# An antibody Fv against a KEOPS subunit

The target is a subunit of the tRNA-modifying KEOPS complex from Nitrososphaerota, or possibly one domain of that subunit. Its site combines a helical surface with neighbouring loops and strand residues, mixing nonpolar and charged side chains.

Target sequence: MSLEGQPVESEAELRMRFESELTAELVMKALQPDNEPLPSGLHITVKRAGSTLIFKVRSKRPIMSLLATLDDIISSTILVLRAAKAVERPSSPEG

Starting Fv: VH: QITLKESGPTLVKPTQTLTLTCTFSGFSLNSLFFRGSWIRQPPGKALEWLASIKLIDLKEYNPSLKSRLTVTKDTSKNQVVLTMTNMDPVDTATYYCAREFQGHFYYWGQGTLVTVSS VL: DIQMTQSPSSLSTSVGDRVTITCRASQDINLGLAWYQQKPGKAPKLLIYDAYMLESGVASRFSGSGSGTDFTFTISSLQPEDVATYFCQQASSSPLTFGQGTKLEIK

The two are predicted to dock like this:
Amino acid sequence: MSLEGQPVESEAELRMRFESELTAELVMKALQPDNEPLPSGLHITVKRAGSTLIFKVRSKRPIMSLLATLDDIISSTILVLRAAKAVERPSSPEG
Amino acid sequence: QITLKESGPTLVKPTQTLTLTCTFSGFSLNSLFFRGSWIRQPPGKALEWLASIKLIDLKEYNPSLKSRLTVTKDTSKNQVVLTMTNMDPVDTATYYCAREFQGHFYYWGQGTLVTVSS
Amino acid sequence: DIQMTQSPSSLSTSVGDRVTITCRASQDINLGLAWYQQKPGKAPKLLIYDAYMLESGVASRFSGSGSGTDFTFTISSLQPEDVATYFCQQASSSPLTFGQGTKLEIK
Repeated sequence: MSLEGQPVESEAELRMRFESELTAELVMKALQPDNEPLPSGLHITVKRAGSTLIFKVRSKRPIMSLLATLDDIISSTILVLRAAKAVERPSSPEG
Repeated sequence: QITLKESGPTLVKPTQTLTLTCTFSGFSLNSLFFRGSWIRQPPGKALEWLASIKLIDLKEYNPSLKSRLTVTKDTSKNQVVLTMTNMDPVDTATYYCAREFQGHFYYWGQGTLVTVSS
Repeated sequence: DIQMTQSPSSLSTSVGDRVTITCRASQDINLGLAWYQQKPGKAPKLLIYDAYMLESGVASRFSGSGSGTDFTFTISSLQPEDVATYFCQQASSSPLTFGQGTKLEIK
């Protein structure tokens, strides 16, 4: 039996705790992970529990693709948080 | 059904600005993994990646063309827009929009040939 | 920038033959390589992603292998509809870059 011919499935759970429930809700809304056609071999769900977002990822893709998917979720979250902070601060005279 | 369609002028004069619009059907641009990309292909030559844009307006540009490129999106119209300034005859190419995942382009528009000529 | 070098630049062979095309990256790209088919006048079509993964709806005669810098694309038994230009593309780092292509023809 060749390992090349075997389906490889992997799962990951990513939990991110935020400062508040409102922040978690903002991030979830900005990312809008529901109602999207995903690439082949990838399944993602997200839930909010209080101030925590819980992403469940199941993948038949290579493990490096799963890791890149988790990195995408984290980096997108960071960018959303930075954008939210930029709106809260007055603009500096020089950017 | 997922479709992508490029629209815009097919003939542009040197020094003019090109604006191309890609309209996506069958999914929303408000997706965590949305990445819209522009790629061009001069006649008989290799494909060249131009720009990509993500859900939260994170933009990436080919460094060799960055000063001439702007990519934006309008989620209410399900559109991604490419603007390229100071067009030159060497920019004559078929311009494609595509949906990208982790650097792979798995849905492509039909392409639009843009000719740059006096 | 990561440069992608394809070989051969063109290939003429017979229906039923095995076709092999190679692609070399100027830097380690791990599994971040895609293969595309482009027929005349058409947009590219993704065949292989992550170096060896067959895209949904793609015939099983197509396959990919390799990692790091050296990659191979194979058509196990050439069919008439496989006449096209084939491109590799690295997906590892920006700017995303393509090979120059291999034009495949039937004798």

All structures and changes in binding described here are computational predictions rather than experimental observations. Binder residues are marked heavy or light and numbered sequentially along each chain. Each mutant is compared with the parent, the best design up to that point.

## The rim and the contacts around target Asp72

The first mutant pairs heavy p.Tyr106Leu in CDR-H3 with light p.Leu31Phe in CDR-L1 and is predicted to be neutral. Heavy Leu106 rests on target Pro39 as tyrosine does, while light Phe31 keeps target Pro62 and also reaches Met1. Both prolines seem to accept aliphatic or aromatic partners. The parent stays.

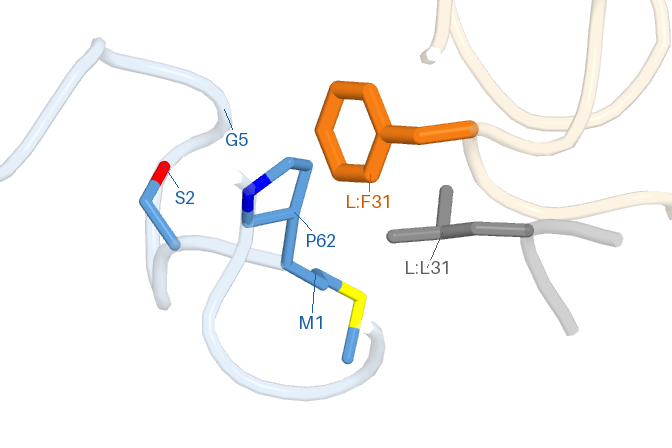
Light p.Leu31Phe beside target Met1 and Pro62, with the old side chain gray, the new one orange and target residues blue. In every panel, a dashed line is a polar contact in that particular model; the text counts only contacts that most of the models share.

With heavy p.Asn30Gln in CDR-H1 and heavy p.Tyr106Ile, predicted affinity is about the same. The longer amide turns a glancing contact with target Gln32 into a hydrogen bond, and isoleucine still covers target Pro39. The bond may merely replace one to water, and neither swap is kept.

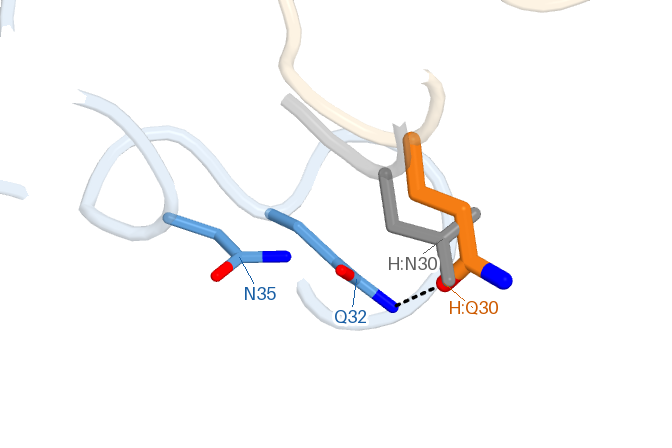
Heavy p.Asn30Gln with target Gln32 and Asn35.

Heavy p.Leu58Arg in CDR-H2, together with light p.Leu31Gly, is also predicted to be neutral, leaving the parent unchanged. The heavy leucine's contact with target Leu79 and the light leucine's with target Pro62 both disappear, which suggests that they contribute little.

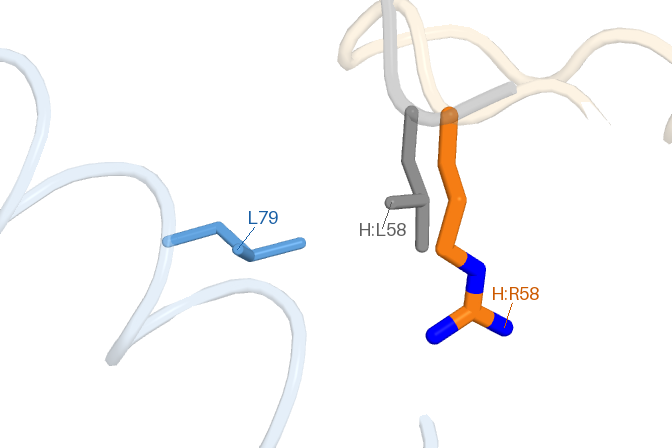
Heavy p.Leu58Arg with target Leu79.

Combining heavy p.Arg35His in CDR-H1 with heavy p.Phe101Trp in CDR-H3 brings no clear predicted change. Histidine gives up the salt bridge to target Asp72. Tryptophan stays on target Pro39 but trades Leu42 and Arg61 for Asp72, while heavy Phe33 gains nonpolar contacts. New packing may offset the lost charge pair. The parent is retained.

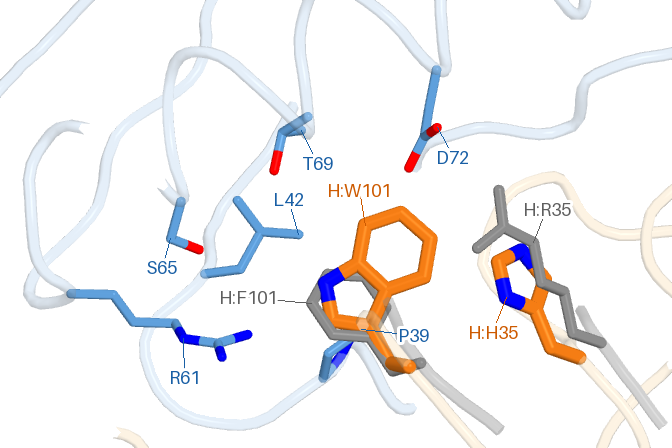
Heavy p.Phe101Trp and p.Arg35His among target Pro39, Leu42, Arg61 and Asp72.

## CDR-H2 and CDR-H1 on the helical surface

Heavy p.Ile56Leu, in CDR-H2, is predicted to bind better and becomes the parent. Both isomers lie against target Leu79 and Val80, so the contacts alone do not explain the result. Moving the branch away from the backbone may allow a more comfortable fit.

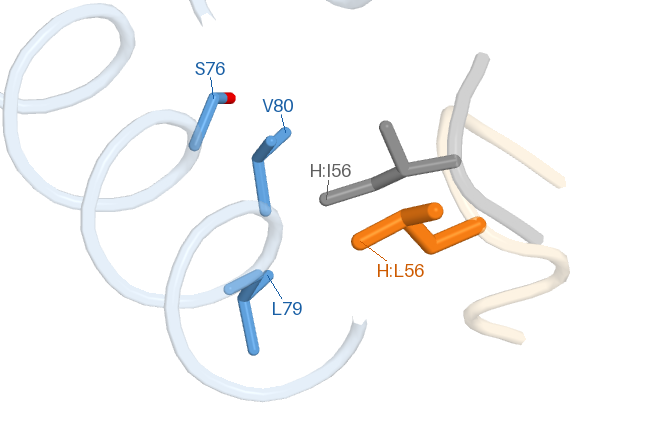
Heavy p.Ile56Leu with target Ser76, Leu79 and Val80.

Heavy p.Leu55Trp in CDR-H2, with heavy p.Phe101Asn, gives a predicted loss and is dropped. Where leucine meets target Ser76, tryptophan also spans Ala30, Leu31 and Val80, although heavy Leu56 loses target Val80. Asparagine keeps target Pro39 and hydrogen-bonds to Arg61 but leaves Leu42, and the salt bridge from heavy Arg99 to target Glu36 goes. Either the bulky indole or the missing phenyl ring could be responsible.

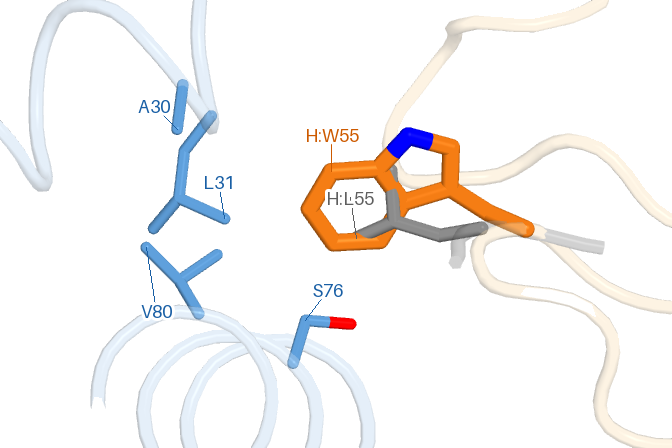
Heavy p.Leu55Trp with target Ala30, Leu31, Ser76 and Val80.

For heavy p.Phe33Tyr in CDR-H1, predicted affinity is lower, so phenylalanine stays. The original ring sits among target Leu38, Ile44 and Thr69; tyrosine keeps Ile44 but exchanges the others for Pro33. This largely nonpolar pocket probably accommodates a hydroxyl poorly.

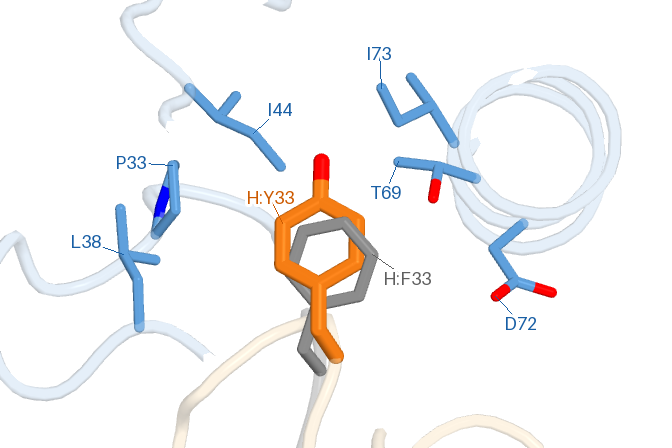
Heavy p.Phe33Tyr among target Pro33, Leu38, Ile44 and Thr69.

The mutant carrying heavy p.Leu32Ile in CDR-H1 and heavy p.Tyr106Phe is predicted to be neutral and is not adopted. Isoleucine still touches target Leu31 and Ile73 and adds Ser76, but lacks leucine's main-chain hydrogen bond to target Leu31. Heavy Phe106 covers target Pro39 without needing a hydroxyl to do so.

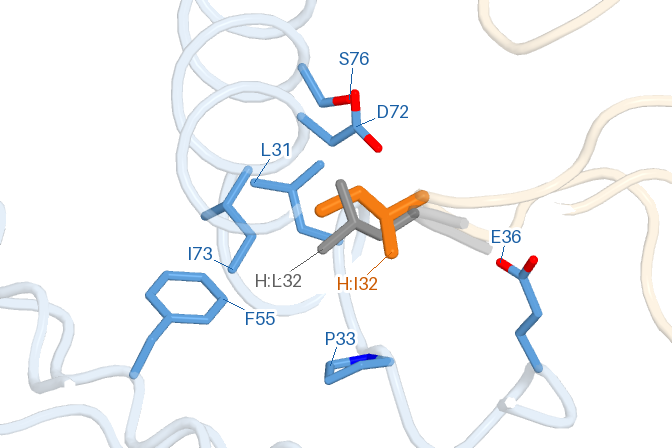
Heavy p.Leu32Ile with target Leu31, Pro33, Ile73 and Ser76.

Heavy p.Leu55Phe with heavy p.Tyr106Phe yields a predicted gain, and both swaps pass into the parent. Heavy Phe55 extends from target Ser76 across Ala30, Leu31 and Val80, a mostly hydrophobic patch suited to a flat ring, while heavy Phe106 keeps target Pro39. The broader packing makes heavy Phe55 the likelier contributor, though this pair does not isolate it.

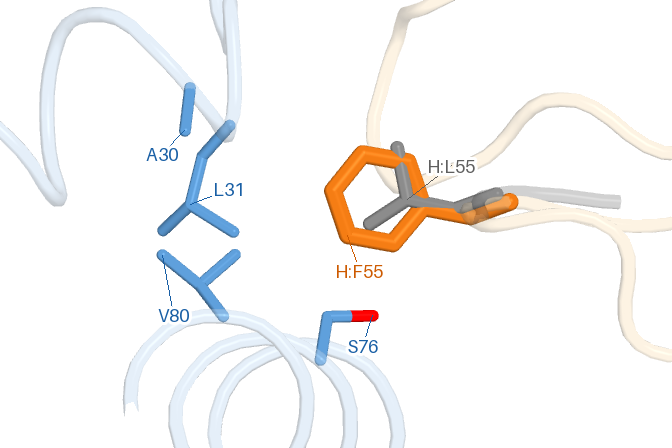
Heavy p.Leu55Phe with target Ala30, Leu31, Ser76 and Val80.

Heavy p.Asn30Phe plus heavy p.Phe55His is predicted to bind far worse and is discarded. Heavy residue 30 only grazes the target in either form, whereas histidine withdraws from the hydrophobic patch and just brushes target Ser76. A smaller, polar ring plausibly suits that surface poorly, although both swaps may contribute.

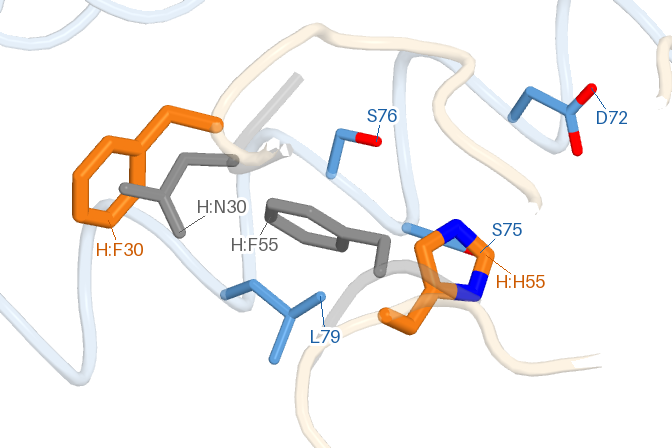
Heavy p.Phe55His and p.Asn30Phe, with the old binder laid onto the new pose, near target Asp72, Ser75, Ser76 and Leu79.

## The light chain and the target Arg61 loop

The framework swap light p.Tyr49Asp is predicted to be deleterious, and tyrosine is kept. Its ring lies against target Pro39 and Arg61, and it hydrogen-bonds to the backbone of target Gly41. Aspartate replaces all this with a salt bridge to Arg61, which apparently cannot repay the lost contacts and the cost of desolvating a charge.

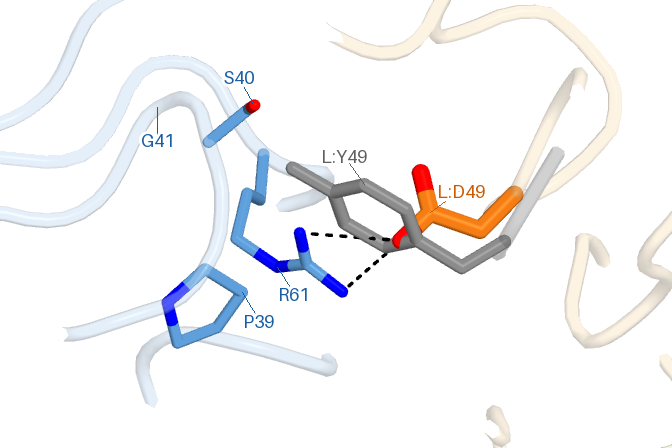
Light p.Tyr49Asp with target Pro39, Ser40, Gly41 and Arg61.

In CDR-L2, light p.Asp50Val with light p.Met53Tyr lowers predicted affinity, so the parent stands. Valine retains contact with target Pro62 but cannot make aspartate's salt bridge to Arg61 or its hydrogen bond to Ser65. Tyrosine meets target Arg61 and Pro62, where methionine meets Lys60 and Arg61. The missing polar bonds are a reasonable explanation, but neither swap is tested alone.

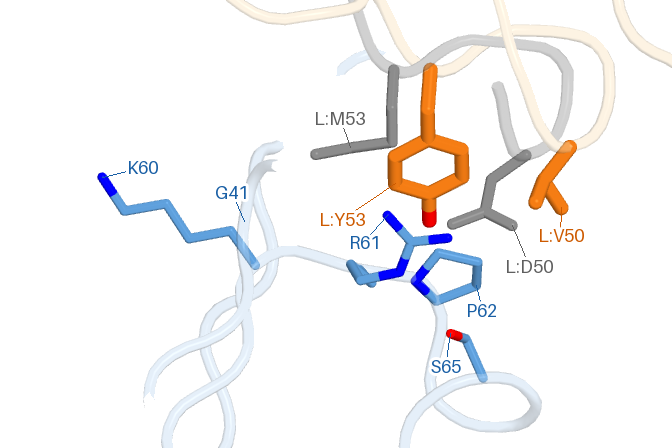
Light p.Met53Tyr and p.Asp50Val with target Lys60, Arg61, Pro62 and Ser65.

## CDR-H1 between target Glu36 and Ile73

Heavy p.Phe33Gln produces a large predicted loss and is rejected. In the current parent, phenylalanine contacts target Glu36, Leu38, Ile44, Thr69, Asp72 and Ile73, and its backbone bonds to Glu36. Glutamine keeps only Leu38. Taken with the tyrosine result, this points to a pocket that favors a wholly nonpolar ring.

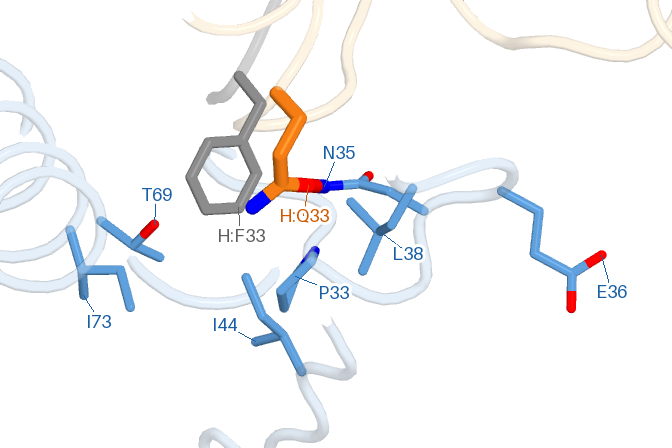
Heavy p.Phe33Gln among target Glu36, Leu38, Ile44, Thr69 and Ile73.

Next door, heavy p.Leu32Phe is predicted to bind worse, and leucine remains. The ring preserves the main-chain bond to target Leu31 and all of leucine's packing partners, even adding target Ser76. However, heavy Phe33 loses target Ile73, and heavy Ser28 loses its bond to target Gln32. The larger residue may crowd its neighbour.

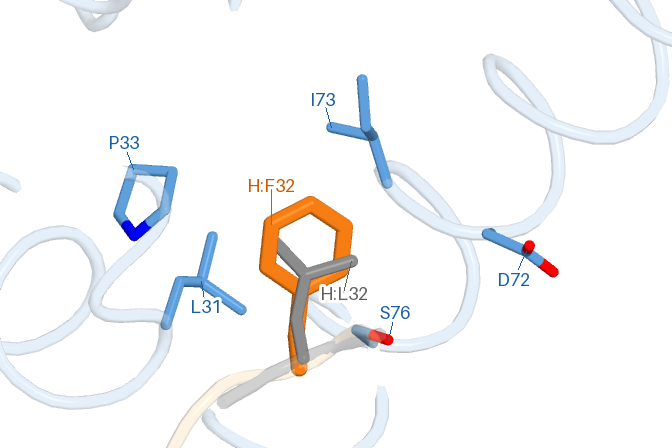
Heavy p.Leu32Phe with target Leu31, Pro33, Asp72, Ile73 and Ser76.

Heavy p.Phe27Leu and p.Ser31Gly, both in CDR-H1, are together predicted to be beneficial and form the new parent. Leucine keeps target Pro37 but releases Glu36. Serine's hydrogen bonds to target Gln32 and Glu36 give way to bonds from the backbones of heavy Gly31 and Leu32 to Glu36. Smaller side chains may let the loop's main chain settle around the carboxylate, though each swap's share is unknown.

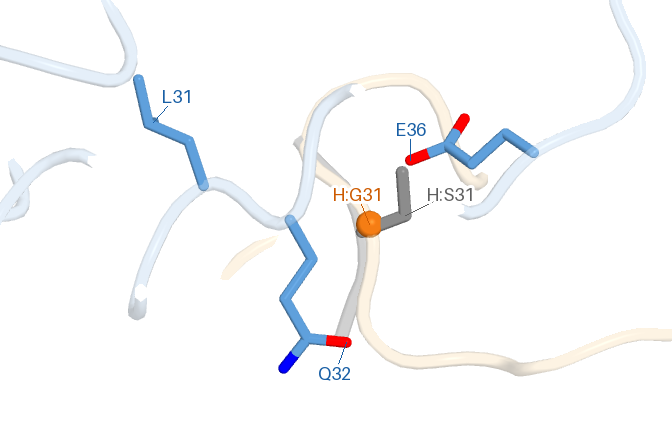
Heavy p.Ser31Gly with target Leu31, Gln32 and Glu36.

## The heavy loops across the site

With heavy p.Phe55Leu and the CDR-H3 swap heavy p.Gln102Ile, predicted affinity is far lower, and neither is kept. Leucine only skims the patch that phenylalanine covers. Isoleucine touches target Ala68 but cannot reproduce glutamine's hydrogen bonds to target Arg61, Thr69 and Asp72. Packing and polar bonds go together, so their costs cannot be separated.

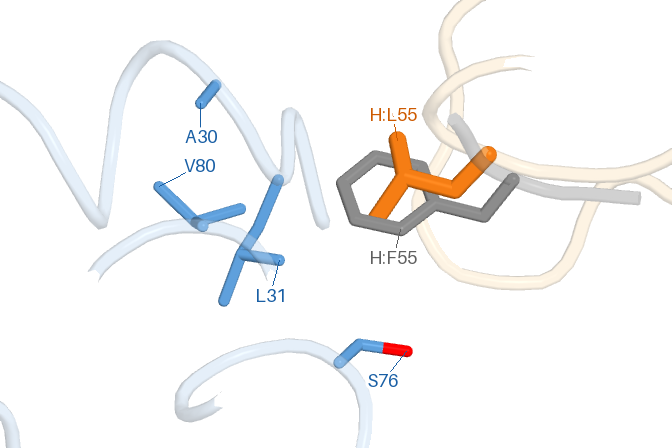
Heavy p.Phe55Leu with target Ala30, Leu31, Ser76 and Val80.

On its own, heavy p.Phe55Gly is predicted to bind far worse, leaving the parent in place. The position loses its contacts with target Ala30, Leu31, Ser76 and Val80, and heavy Gly31 and Leu32 also lose contacts. This single swap shows the ring's importance in the model and suggests that it also steadies CDR-H1.

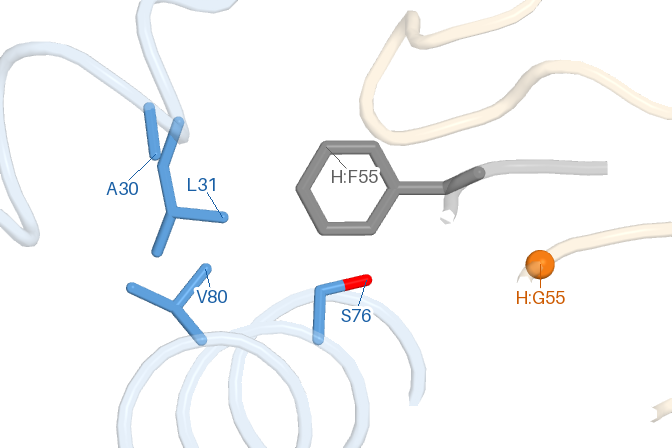
Heavy p.Phe55Gly with target Ala30, Leu31, Ser76 and Val80.

Heavy p.Gly31Leu brings a predicted loss and is set aside. Leucine leans on target Glu36 in place of glycine's backbone hydrogen bond, and heavy Leu32 parts from target Pro33 and Asp72. A bulky hydrocarbon is a poor partner for a carboxylate and probably obstructs the loop's approach.

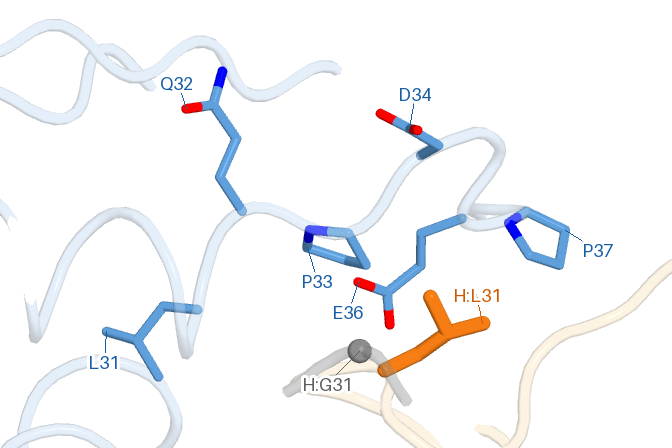
Heavy p.Gly31Leu with target Gln32, Pro33, Glu36 and Pro37.

## The whole interface

The best design of the series carries heavy p.Phe27Leu, p.Ser31Gly, p.Leu55Phe, p.Ile56Leu and p.Tyr106Phe, with an unchanged light chain. It is predicted to bind far better than the starting Fv, and its interface is modelled with confidence.

Final Fv: VH: QITLKESGPTLVKPTQTLTLTCTFSGLSLNGLFFRGSWIRQPPGKALEWLASIKFLDLKEYNPSLKSRLTVTKDTSKNQVVLTMTNMDPVDTATYYCAREFQGHFFYWGQGTLVTVSS VL: DIQMTQSPSSLSTSVGDRVTITCRASQDINLGLAWYQQKPGKAPKLLIYDAYMLESGVASRFSGSGSGTDFTFTISSLQPEDVATYFCQQASSSPLTFGQGTKLEIK

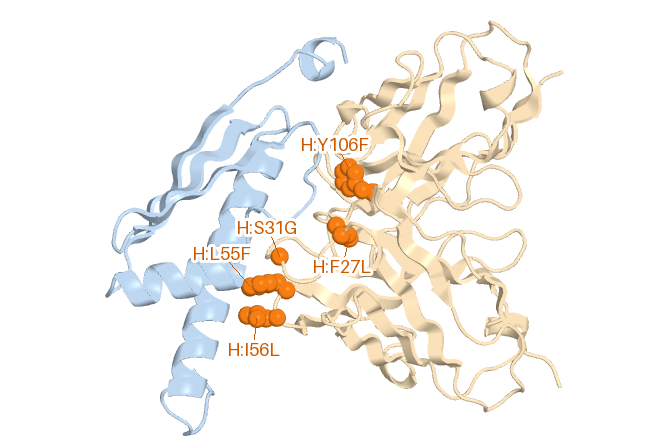
The whole final complex, with the target pale blue, the binder pale orange and side chains that differ from the start as orange spheres.

The predictions favor an interface carried by heavy Phe33, in the pocket lined by target Leu38, Ile44 and Ile73, and heavy Phe55, across target Ala30, Leu31, Ser76 and Val80. Around these rings they favor leucine at heavy 56 and a medium-sized aliphatic residue at heavy 32. Glycine at heavy 31, alongside leucine at heavy 27, suits a loop whose backbone bonds to target Glu36.

Near target Arg61, the predictions support keeping aromatic light Tyr49 and, on the weaker evidence of paired swaps, acidic light Asp50, the amide of heavy Gln102 and an aromatic residue at heavy 101. Heavy 58, heavy 106 and light 31 appear more tolerant.

The changes to avoid are polar groups at heavy 33, small or polar residues at heavy 55, extra bulk at heavy 31 or 32, and trading the ring at light 49 for a charge. On this target, an added contact or salt bridge does not by itself raise predicted affinity, so each swap is best judged together with what it displaces.